# Tuning an antibody Fv against a bacterial ribonuclease P protein

The target, the protein component of bacterial ribonuclease P: MIGIKVKGSFRFTKKQRITYPQDFRRVMKLGRRLSSQNFVLFLKRNDHLFHRLGVVIKKEIGPATFRNRMKRYLREFFRLHRHQIKGSYDIILMVKKGCSINRYQEAEEELKKLFVI

The starting antibody Fv: VH: DVQLQESGPSLVKPSQTLSLTCSVTGDSDNINLLSWIRKFPGNRLEYMGYVLFNGSTGYNPSLKSRISITRDTSKNQYYLDLNSVTTEDTATYYCANEIVPYWGQGTLVTVSA VL: DIVLTQSPATLSVTPGNSVSLSCRASQSVSNILHWYQQKSHESPRLLIKFASTLQSGIPSRFSGSGSGTDFTLSINSVETEDFGMYFCQQDETDHDTFGGGTKLEIK

Here is the predicted structure of the unmutated complex.
């Protein structure tokens, strides 16, 4: 795990969040789409010189406790692993219906494969 | 698969509000963004606006004072309201995500006294 | 506002011949330009996205090229089912715009 304790801050700051609707639209409509069993990944190159994350968890995915837990897992993954992603991207992670993730480690393993890291 | 179908009146009088519904059937989990696009007589297309998965919207500036795009997640329906219509709003109206792509069949709305 | 100018407005062609349709943007749209076909009484059909990426299910006789302001849709060996309207769309800005269209008709 040496690479995870690397350069830069592990904080997930406001500037690293996708918040404006037009940014969500741009990434989800125009970005590259990748999929795994439980997640959809949208990627679009940006000019910020750092990655930004947006998380999409629709209400029908599950109860609020599950949705909040998944949100924490995706944000934790980004915080710990974003330095392993080359380039500078706006990144949207979406949770699929029927998501079977129960632990952070399960999310981490699947997301590493999805990001090829 | 996702299917989209527009519905609403085919005739609207000037100054009234044009109200259309886009009904989604099939795998609605694939709908993260829905757009309204219209085709005028003479084959000109206009992008009207969109609504996202969370209800956020963006509108064509030329329509911004008159347009509202909304959704009802319990019904898998999306709505277009266009206020204060004129005969220049006569067009075929589509709901779509045009580059996935998914398109409705389109519905012709005529604005006439 | 980004204006897309399509030319020619009408193109008459004998089946079997090849054609090129032009779309010019008033300012750069990078590669965020899409091409659609629309036949009478049908919804638009996506042909090419991101200037040059052929949409799944579209015949390989269709191709797209260009970036920035100058874009071309090419149809190699036009078939009878290819006649209809062709539109370009820029999606670089939050205010998407369409070109005025090119009508492809039988000579």
């Amino acid at each position: 795990m040496i690479g995870i304790k690397v350069k830069g801050s592990f904080r997930f700051t406001k500037k690293q969040r996708i918040t404006y609707p037009q940014d969500f639209r741009r990434v989800m409509k125009l970005g590259r789409r990748l999929s795994s069993q439980n997640f959809v990944l949208f990627l679009k190159r940006n000019d910020h010189l750092f990655h930004r994350l947006g998380v999409v968890i629709k209400k029908e995915i599950g109860p609020a406790t599950f949705r909040n837990r998944m949100k924490r897992y995706l944000r934790e993954f980004f915080r710990l692993h974003r330095h392993q992603i080359k380039g500078s991207y706006d990144i949207i992670l979406m949770v699929k219906k029927g998501c079977s993730i129960n632990r952070y480690q399960e999310a981490e393993e699947e997301l590493k494969k999805l990001f090829v890291i | 698969d996702v299917q989209l179908q527009e519905s609403g009146p085919s005739l609207v009088k000037p100054s009234q509000t044009l109200s259309l519904t886009c009904s989604v059937t099939g795998d609605s989990d694939n709908i993260n963004l829905l757009s309204w696009i219209r085709k005028f007589p003479g084959n000109r297309l206009e992008y009207m606006g969109y609504v996202l998965f969370n209800g956020s919207t963006g509108y064509n500036p030329s329509l911004k004072s008159r347009i509202s795009i909304t959704r009802d997640t319990s019904k898998n329906q999306y709505y277009l309201d266009l206020n204060s219509v004129t005969t220049e709003d006569t067009a075929t109206y589509y709901c779509a995500n045009e580059i996935v792509p998914y398109w409705g069949q389109g519905t012709l709305v005529t604005v006439s006294a | 506002d980004i204006v897309l100018t399509q030319s020619p407005a009408t193109l008459s062609v004998t089946p079997g011949n090849s054609v090129s349709l032009s779309c010019r943007a008033s300012q750069s749209v990078s590669n965020i330009l899409h091409w659609y076909q629309q036949k009478s009484h049908e919804s638009p059909r996506l042909l090419i996205k991101f200037a040059s990426t052929l949409q799944s299910g579209i015949p390989s006789r269709f191709s797209g090229s260009g970036s920035g302001t100058d874009f071309t849709l090419s149809i190699n060996s036009v078939e009878t089912e290819d006649f209809g309207m062709y539109f370009c769309q820029q999606d670089e800005t939050d205010h998407d715009t369409f070109g005025g269209g090119t009508k492809l008709e039988i000579k």

Numbering runs sequentially along each chain, without an antibody scheme. Antibody residues are labelled heavy-chain or light-chain, and unlabelled residues belong to the target. Every structure and outcome here came from computation rather than experiment.

The site centered on a helical stretch bearing basic R25, R26 and K29 alongside nonpolar P21, F24, M28 and L30. Nearby lay the strand residues V56 and M94 and the loop residue K58.

## The heavy-chain H1 and H2 loops

Carrying heavy-chain N32W, the complex of trial 1 was predicted to be about as stable as the starting design, which remained the current lead. The asparagine had rested against M28 and M94 and hydrogen-bonded to K58. Tryptophan added F42 but gave up that bond, perhaps an even trade.

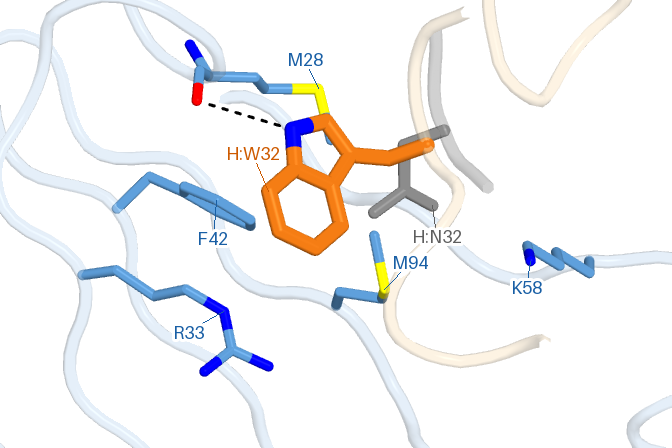
Heavy-chain N32W with M28, R33, F42, K58 and M94, showing the old side chain in gray, the new in orange and target residues in blue. Dashes in these pictures mark polar contacts in a single prediction; the description keeps to bonds found in a majority of the models.

The heavy-chain S56I variant of trial 2 was dropped for weaker predicted binding. Both side chains touched P21, so the local contact explained little. Elsewhere, hydrogen bonds from heavy-chain N32 to K58 and heavy-chain Y47 to R25 disappeared.

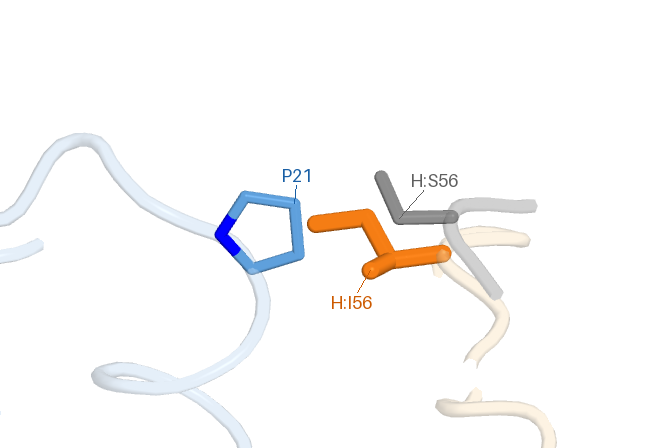
Heavy-chain S56I beside P21.

Trial 3 paired heavy-chain L52D with light-chain T93D, and the modelled variant bound less favorably than the current lead. Leucine had covered P21 and R25, whereas aspartate only grazed P21. The light-chain aspartate hardly reached R25 or R26, and the pose shifted. The added charges apparently did not repay the lost packing.

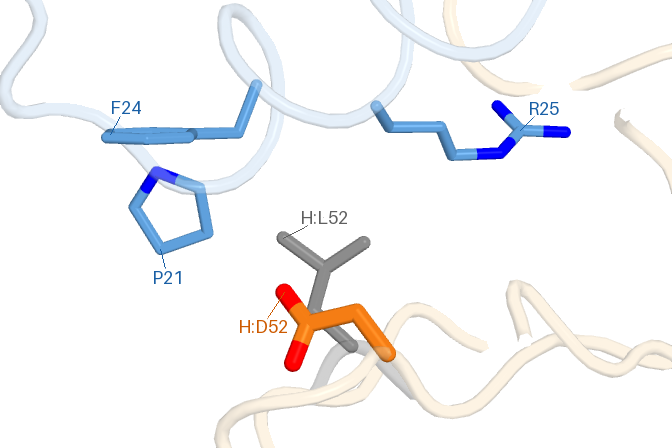
Heavy-chain L52D with P21, F24 and R25.

Given heavy-chain Y50W and I99V in trial 4, the model expected improved binding, and the pair became the current lead. Tyrosine had lain against R25 alone, while the broader tryptophan also spanned P21 and Q22. In H3, valine met M28 where isoleucine had met K29. This trial could not apportion the credit.

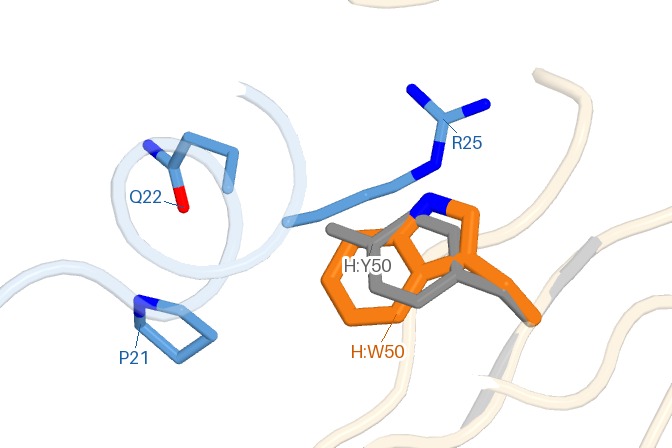
Heavy-chain Y50W with P21, Q22 and R25.

## Around the target helix

When trial 5 introduced heavy-chain L52M and light-chain I32V, predicted binding declined. Methionine left P21 and R25 for F24 and M28, and heavy-chain F53 lost touch with F24, suggesting that the two neighbors competed for space. The light-chain valine kept the isoleucine's contact with L30.

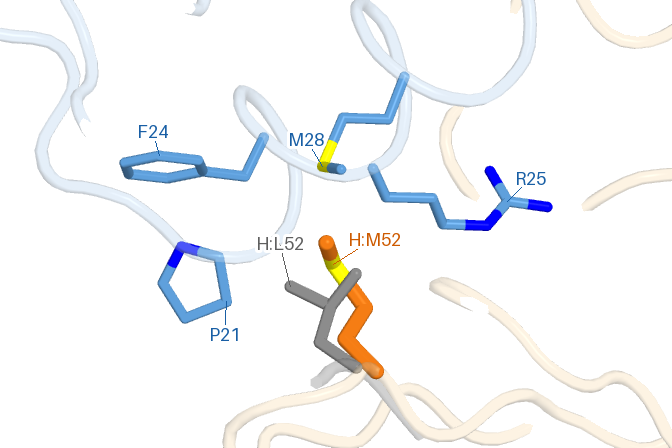
Heavy-chain L52M with P21, F24, R25 and M28.

Per the model, heavy-chain F53Q with light-chain D91N, in trial 6, probably impaired recognition severely. Phenylalanine had sat on the greasy patch of F24, M28 and V56, which polar glutamine abandoned for K58. The neutral light-chain asparagine kept a backbone hydrogen bond to R26 but lost the aspartate's K29 salt bridge and L30 contact.

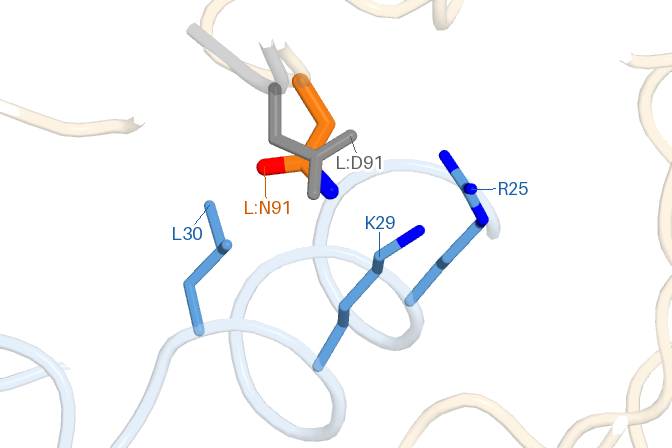
Light-chain D91N with R25, K29 and L30.

## The H1 loop and the K58 edge

Carrying heavy-chain I31E, the trial 7 complex appeared more stable in the model and became the current lead. Both residues hydrogen-bonded to K58 through the backbone. An acid may suit these basic surroundings better, although no new salt bridge formed. An unfavorable approach of heavy-chain D29 to E60 also disappeared.

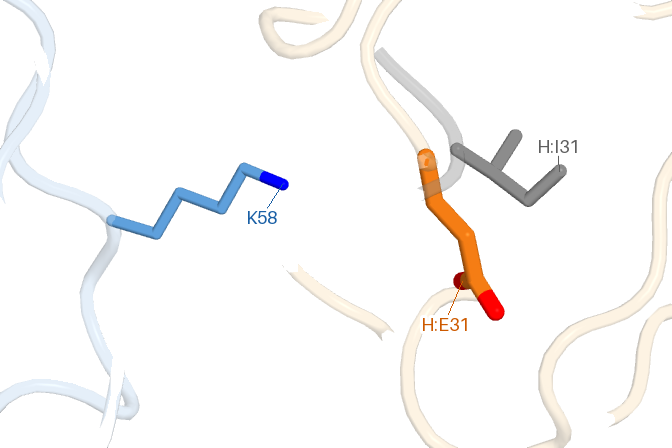
Heavy-chain I31E beside K58.

Trial 8 combined heavy-chain D29Y and light-chain D96E, and was set aside as a weaker predicted binder. Tyrosine retained K96 but lost the aspartate's M94 contact and its hydrogen bond to the K97 backbone. Light-chain D96 had formed salt bridges with R25 and K29, and the longer glutamate held only R25.

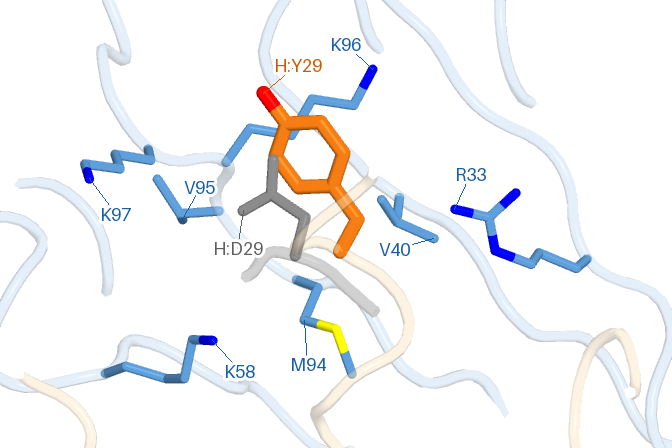
Heavy-chain D29Y with R33, V40, K58, M94, V95, K96 and K97.

## Aromatic side chains on the helix

With heavy-chain W50Y, trial 9 bound less favorably than the current lead in the model. Tyrosine still touched P21 and R25, but swapped packing against Q22 for a hydrogen bond to its backbone. This reversal isolated the tryptophan from trial 4 and suggested that its wider ring mattered.

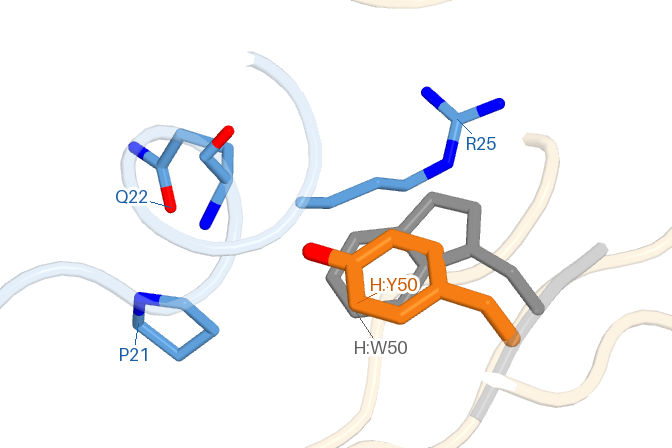
Heavy-chain W50Y with P21, Q22 and R25.

Given heavy-chain N32W again in trial 10, the model expected diminished binding. Tryptophan reached M28, V56, K58 and M94, but once more sacrificed the K58 hydrogen bond. The wider contact did not account for the decline, and a substitution that had been neutral in the starting design carried a cost in this one.

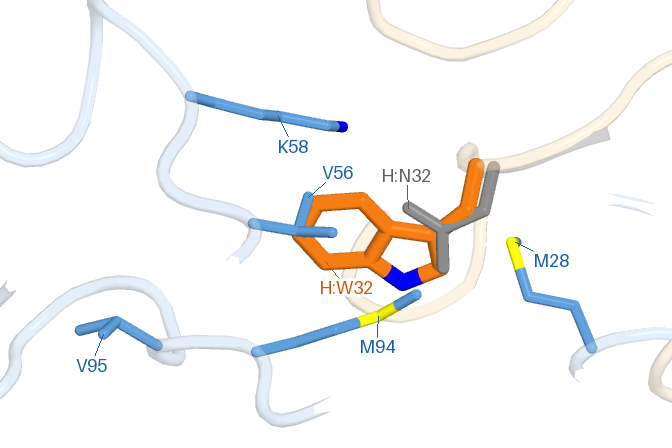
Heavy-chain N32W with M28, V56, K58, M94 and V95.

When heavy-chain L33Y and light-chain K49E were introduced in trial 11, predicted binding fell sharply. The bulkier tyrosine touched K29 instead of R25, and heavy-chain V99 moved off M28. The light-chain framework lysine had hydrogen-bonded to the K29 backbone. Glutamate cannot donate that bond and found no lasting partner.

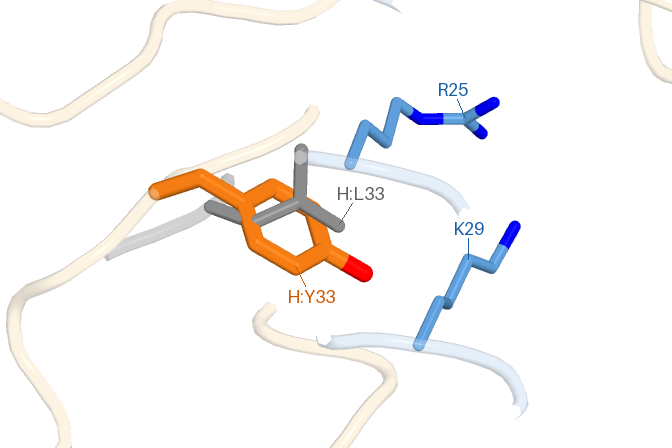
Heavy-chain L33Y with R25 and K29.

## The hydrophobic patch and the charged rim

Per the model, trial 12's heavy-chain D29E and F53R probably damaged recognition badly. Glutamate lost the aspartate's hold on M94 and the K97 backbone. Arginine gained a salt bridge with E60, but vacated F24, M28 and V56 and brought its positive charge close to K58.

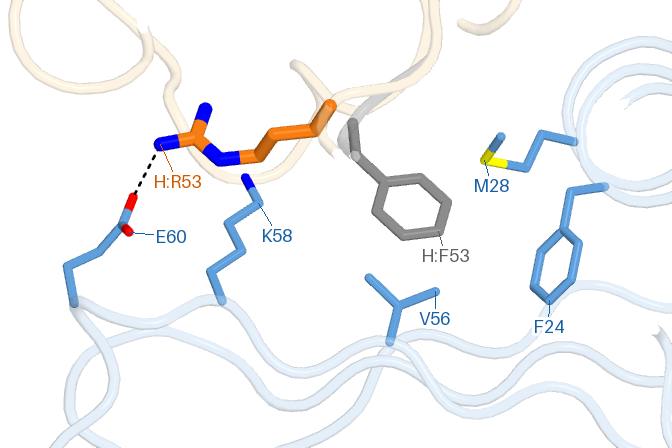
Heavy-chain F53R with F24, M28, V56, K58 and E60.

Carrying heavy-chain E31D and light-chain D91G, the trial 13 complex was computed to be more stable and became the current lead. The shorter heavy-chain acid preserved the backbone bond to K58. Glycine surrendered the K29 salt bridge and R26 backbone bond and only brushed K29 and L30, while light-chain D94 gained a salt bridge with R26. The L3 loop may have settled differently, but neither substitution was tested alone.

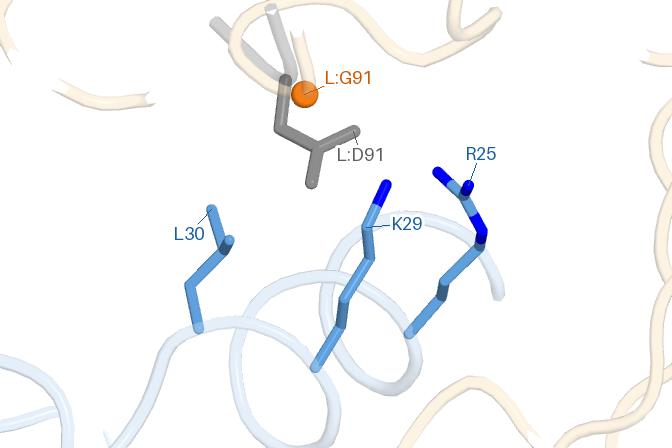
Light-chain D91G with R25, K29 and L30.

The heavy-chain L52D and F53L variant of trial 14 was discarded, with far weaker predicted binding. Aspartate scarcely met P21, where leucine had covered P21, F24 and R25. The new leucine next door kept V56 and reached K58, but missed F24 and M28. Several H1 hydrogen bonds also vanished, so stripping this nonpolar cover may have unsettled that loop too.

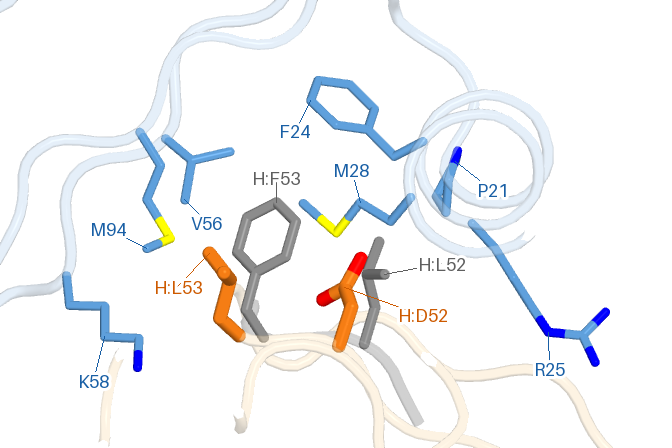
Heavy-chain F53L and L52D with P21, F24, R25, M28, V56, K58 and M94.

## Across H1, H2 and L3

With heavy-chain S28N and light-chain D96M, trial 15 was predicted to bind far less favorably. The serine had hydrogen-bonded to E60 and, through the backbone, to K58. The aspartate had bridged R25 and K29, which uncharged methionine cannot do. The model could not place the variant reliably, so its contacts remained unknown.

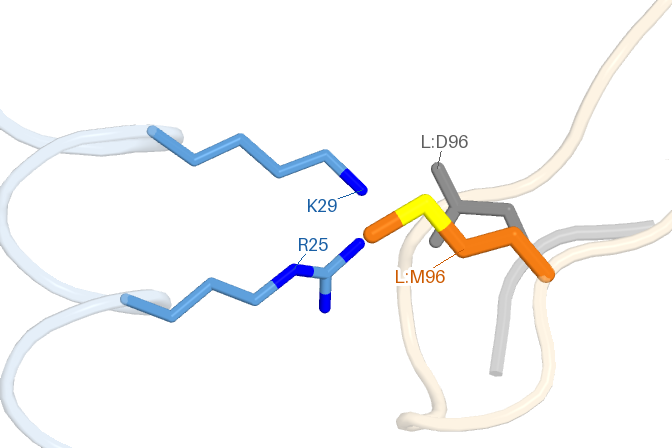
Light-chain D96M with R25 and K29, the variant overlaid on the earlier design's pose.

Given heavy-chain F53W and S56Y in trial 16, the model expected essentially unaltered binding, and the current lead stayed. Tryptophan preserved the F24, M28 and V56 contacts and added K58, while tyrosine touched P21 as serine had. Together, the larger rings seemed tolerated but brought no advantage.

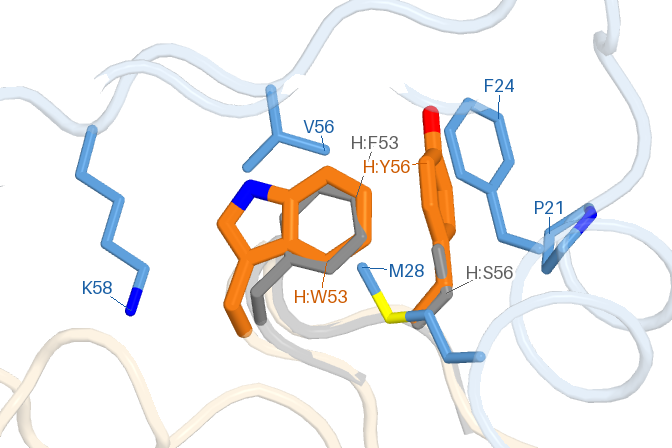
Heavy-chain F53W and S56Y with P21, F24, M28, V56 and K58.

When trial 17 introduced heavy-chain D31G, predicted binding declined. The position's backbone bond to K58 went, as did that of heavy-chain S28, and heavy-chain D29 released M94 and K97. Isoleucine, glutamate and aspartate had all supported the bond, so glycine's flexibility may have loosened the loop.

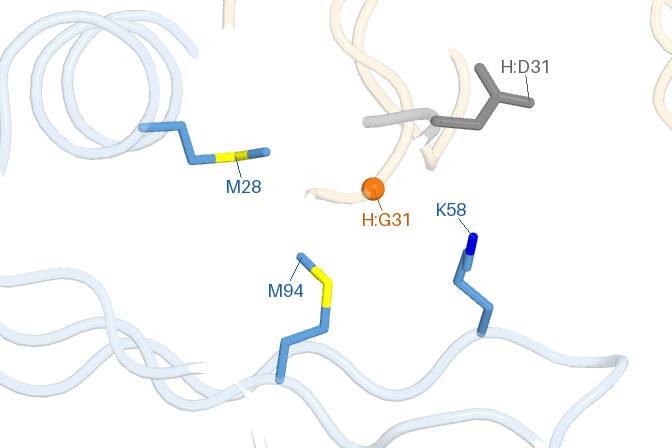
Heavy-chain D31G with M28, K58 and M94.

## The full interface

The best design came from trial 13 and was predicted to bind far better than the start, with a confidently modelled interface. Its net substitutions were heavy-chain I31D, Y50W and I99V and light-chain D91G.

The final sequence: VH: DVQLQESGPSLVKPSQTLSLTCSVTGDSDNDNLLSWIRKFPGNRLEYMGWVLFNGSTGYNPSLKSRISITRDTSKNQYYLDLNSVTTEDTATYYCANEVVPYWGQGTLVTVSA VL: DIVLTQSPATLSVTPGNSVSLSCRASQSVSNILHWYQQKSHESPRLLIKFASTLQSGIPSRFSGSGSGTDFTLSINSVETEDFGMYFCQQGETDHDTFGGGTKLEIK

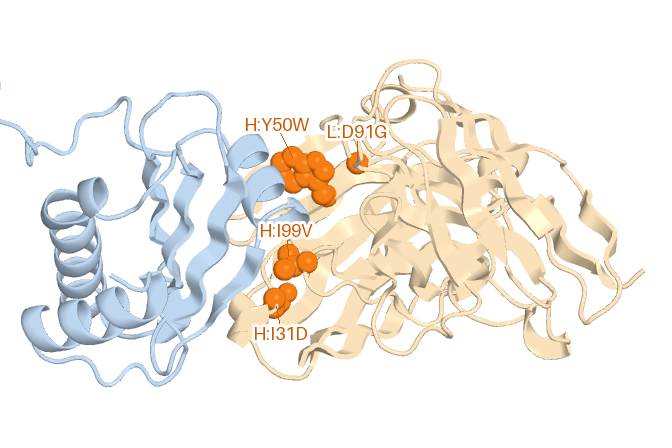
The whole final complex, with the target in pale blue, the antibody in pale orange and side chains differing from the start as orange spheres.

The predictions favored a nonpolar center: tryptophan at heavy-chain 50 across P21, Q22 and R25, leucine at heavy-chain 52, and a large aromatic at heavy-chain 53 over F24, M28 and V56. Heavy-chain V99 added contact with M28 and F42, and light-chain I32 and F50 covered L30.

Around that center, they favored acids facing the basic helix, with light-chain D96 engaging R25 and K29, light-chain D94 engaging R26, and heavy-chain E98 engaging R25. An acid at light-chain 91 appeared dispensable. Near K58, the preferred H1 loop had compact polar residues, namely heavy-chain S28, D29 and N32, and an acid at heavy-chain 31.

The clearest things to avoid were glycine at heavy-chain 31, tryptophan at heavy-chain 32 and isoleucine at heavy-chain 56. Polar or charged residues at heavy-chain 52 or 53, and replacements for heavy-chain D29 or light-chain D96, also came with weaker predicted binding, though each was tried only alongside another substitution.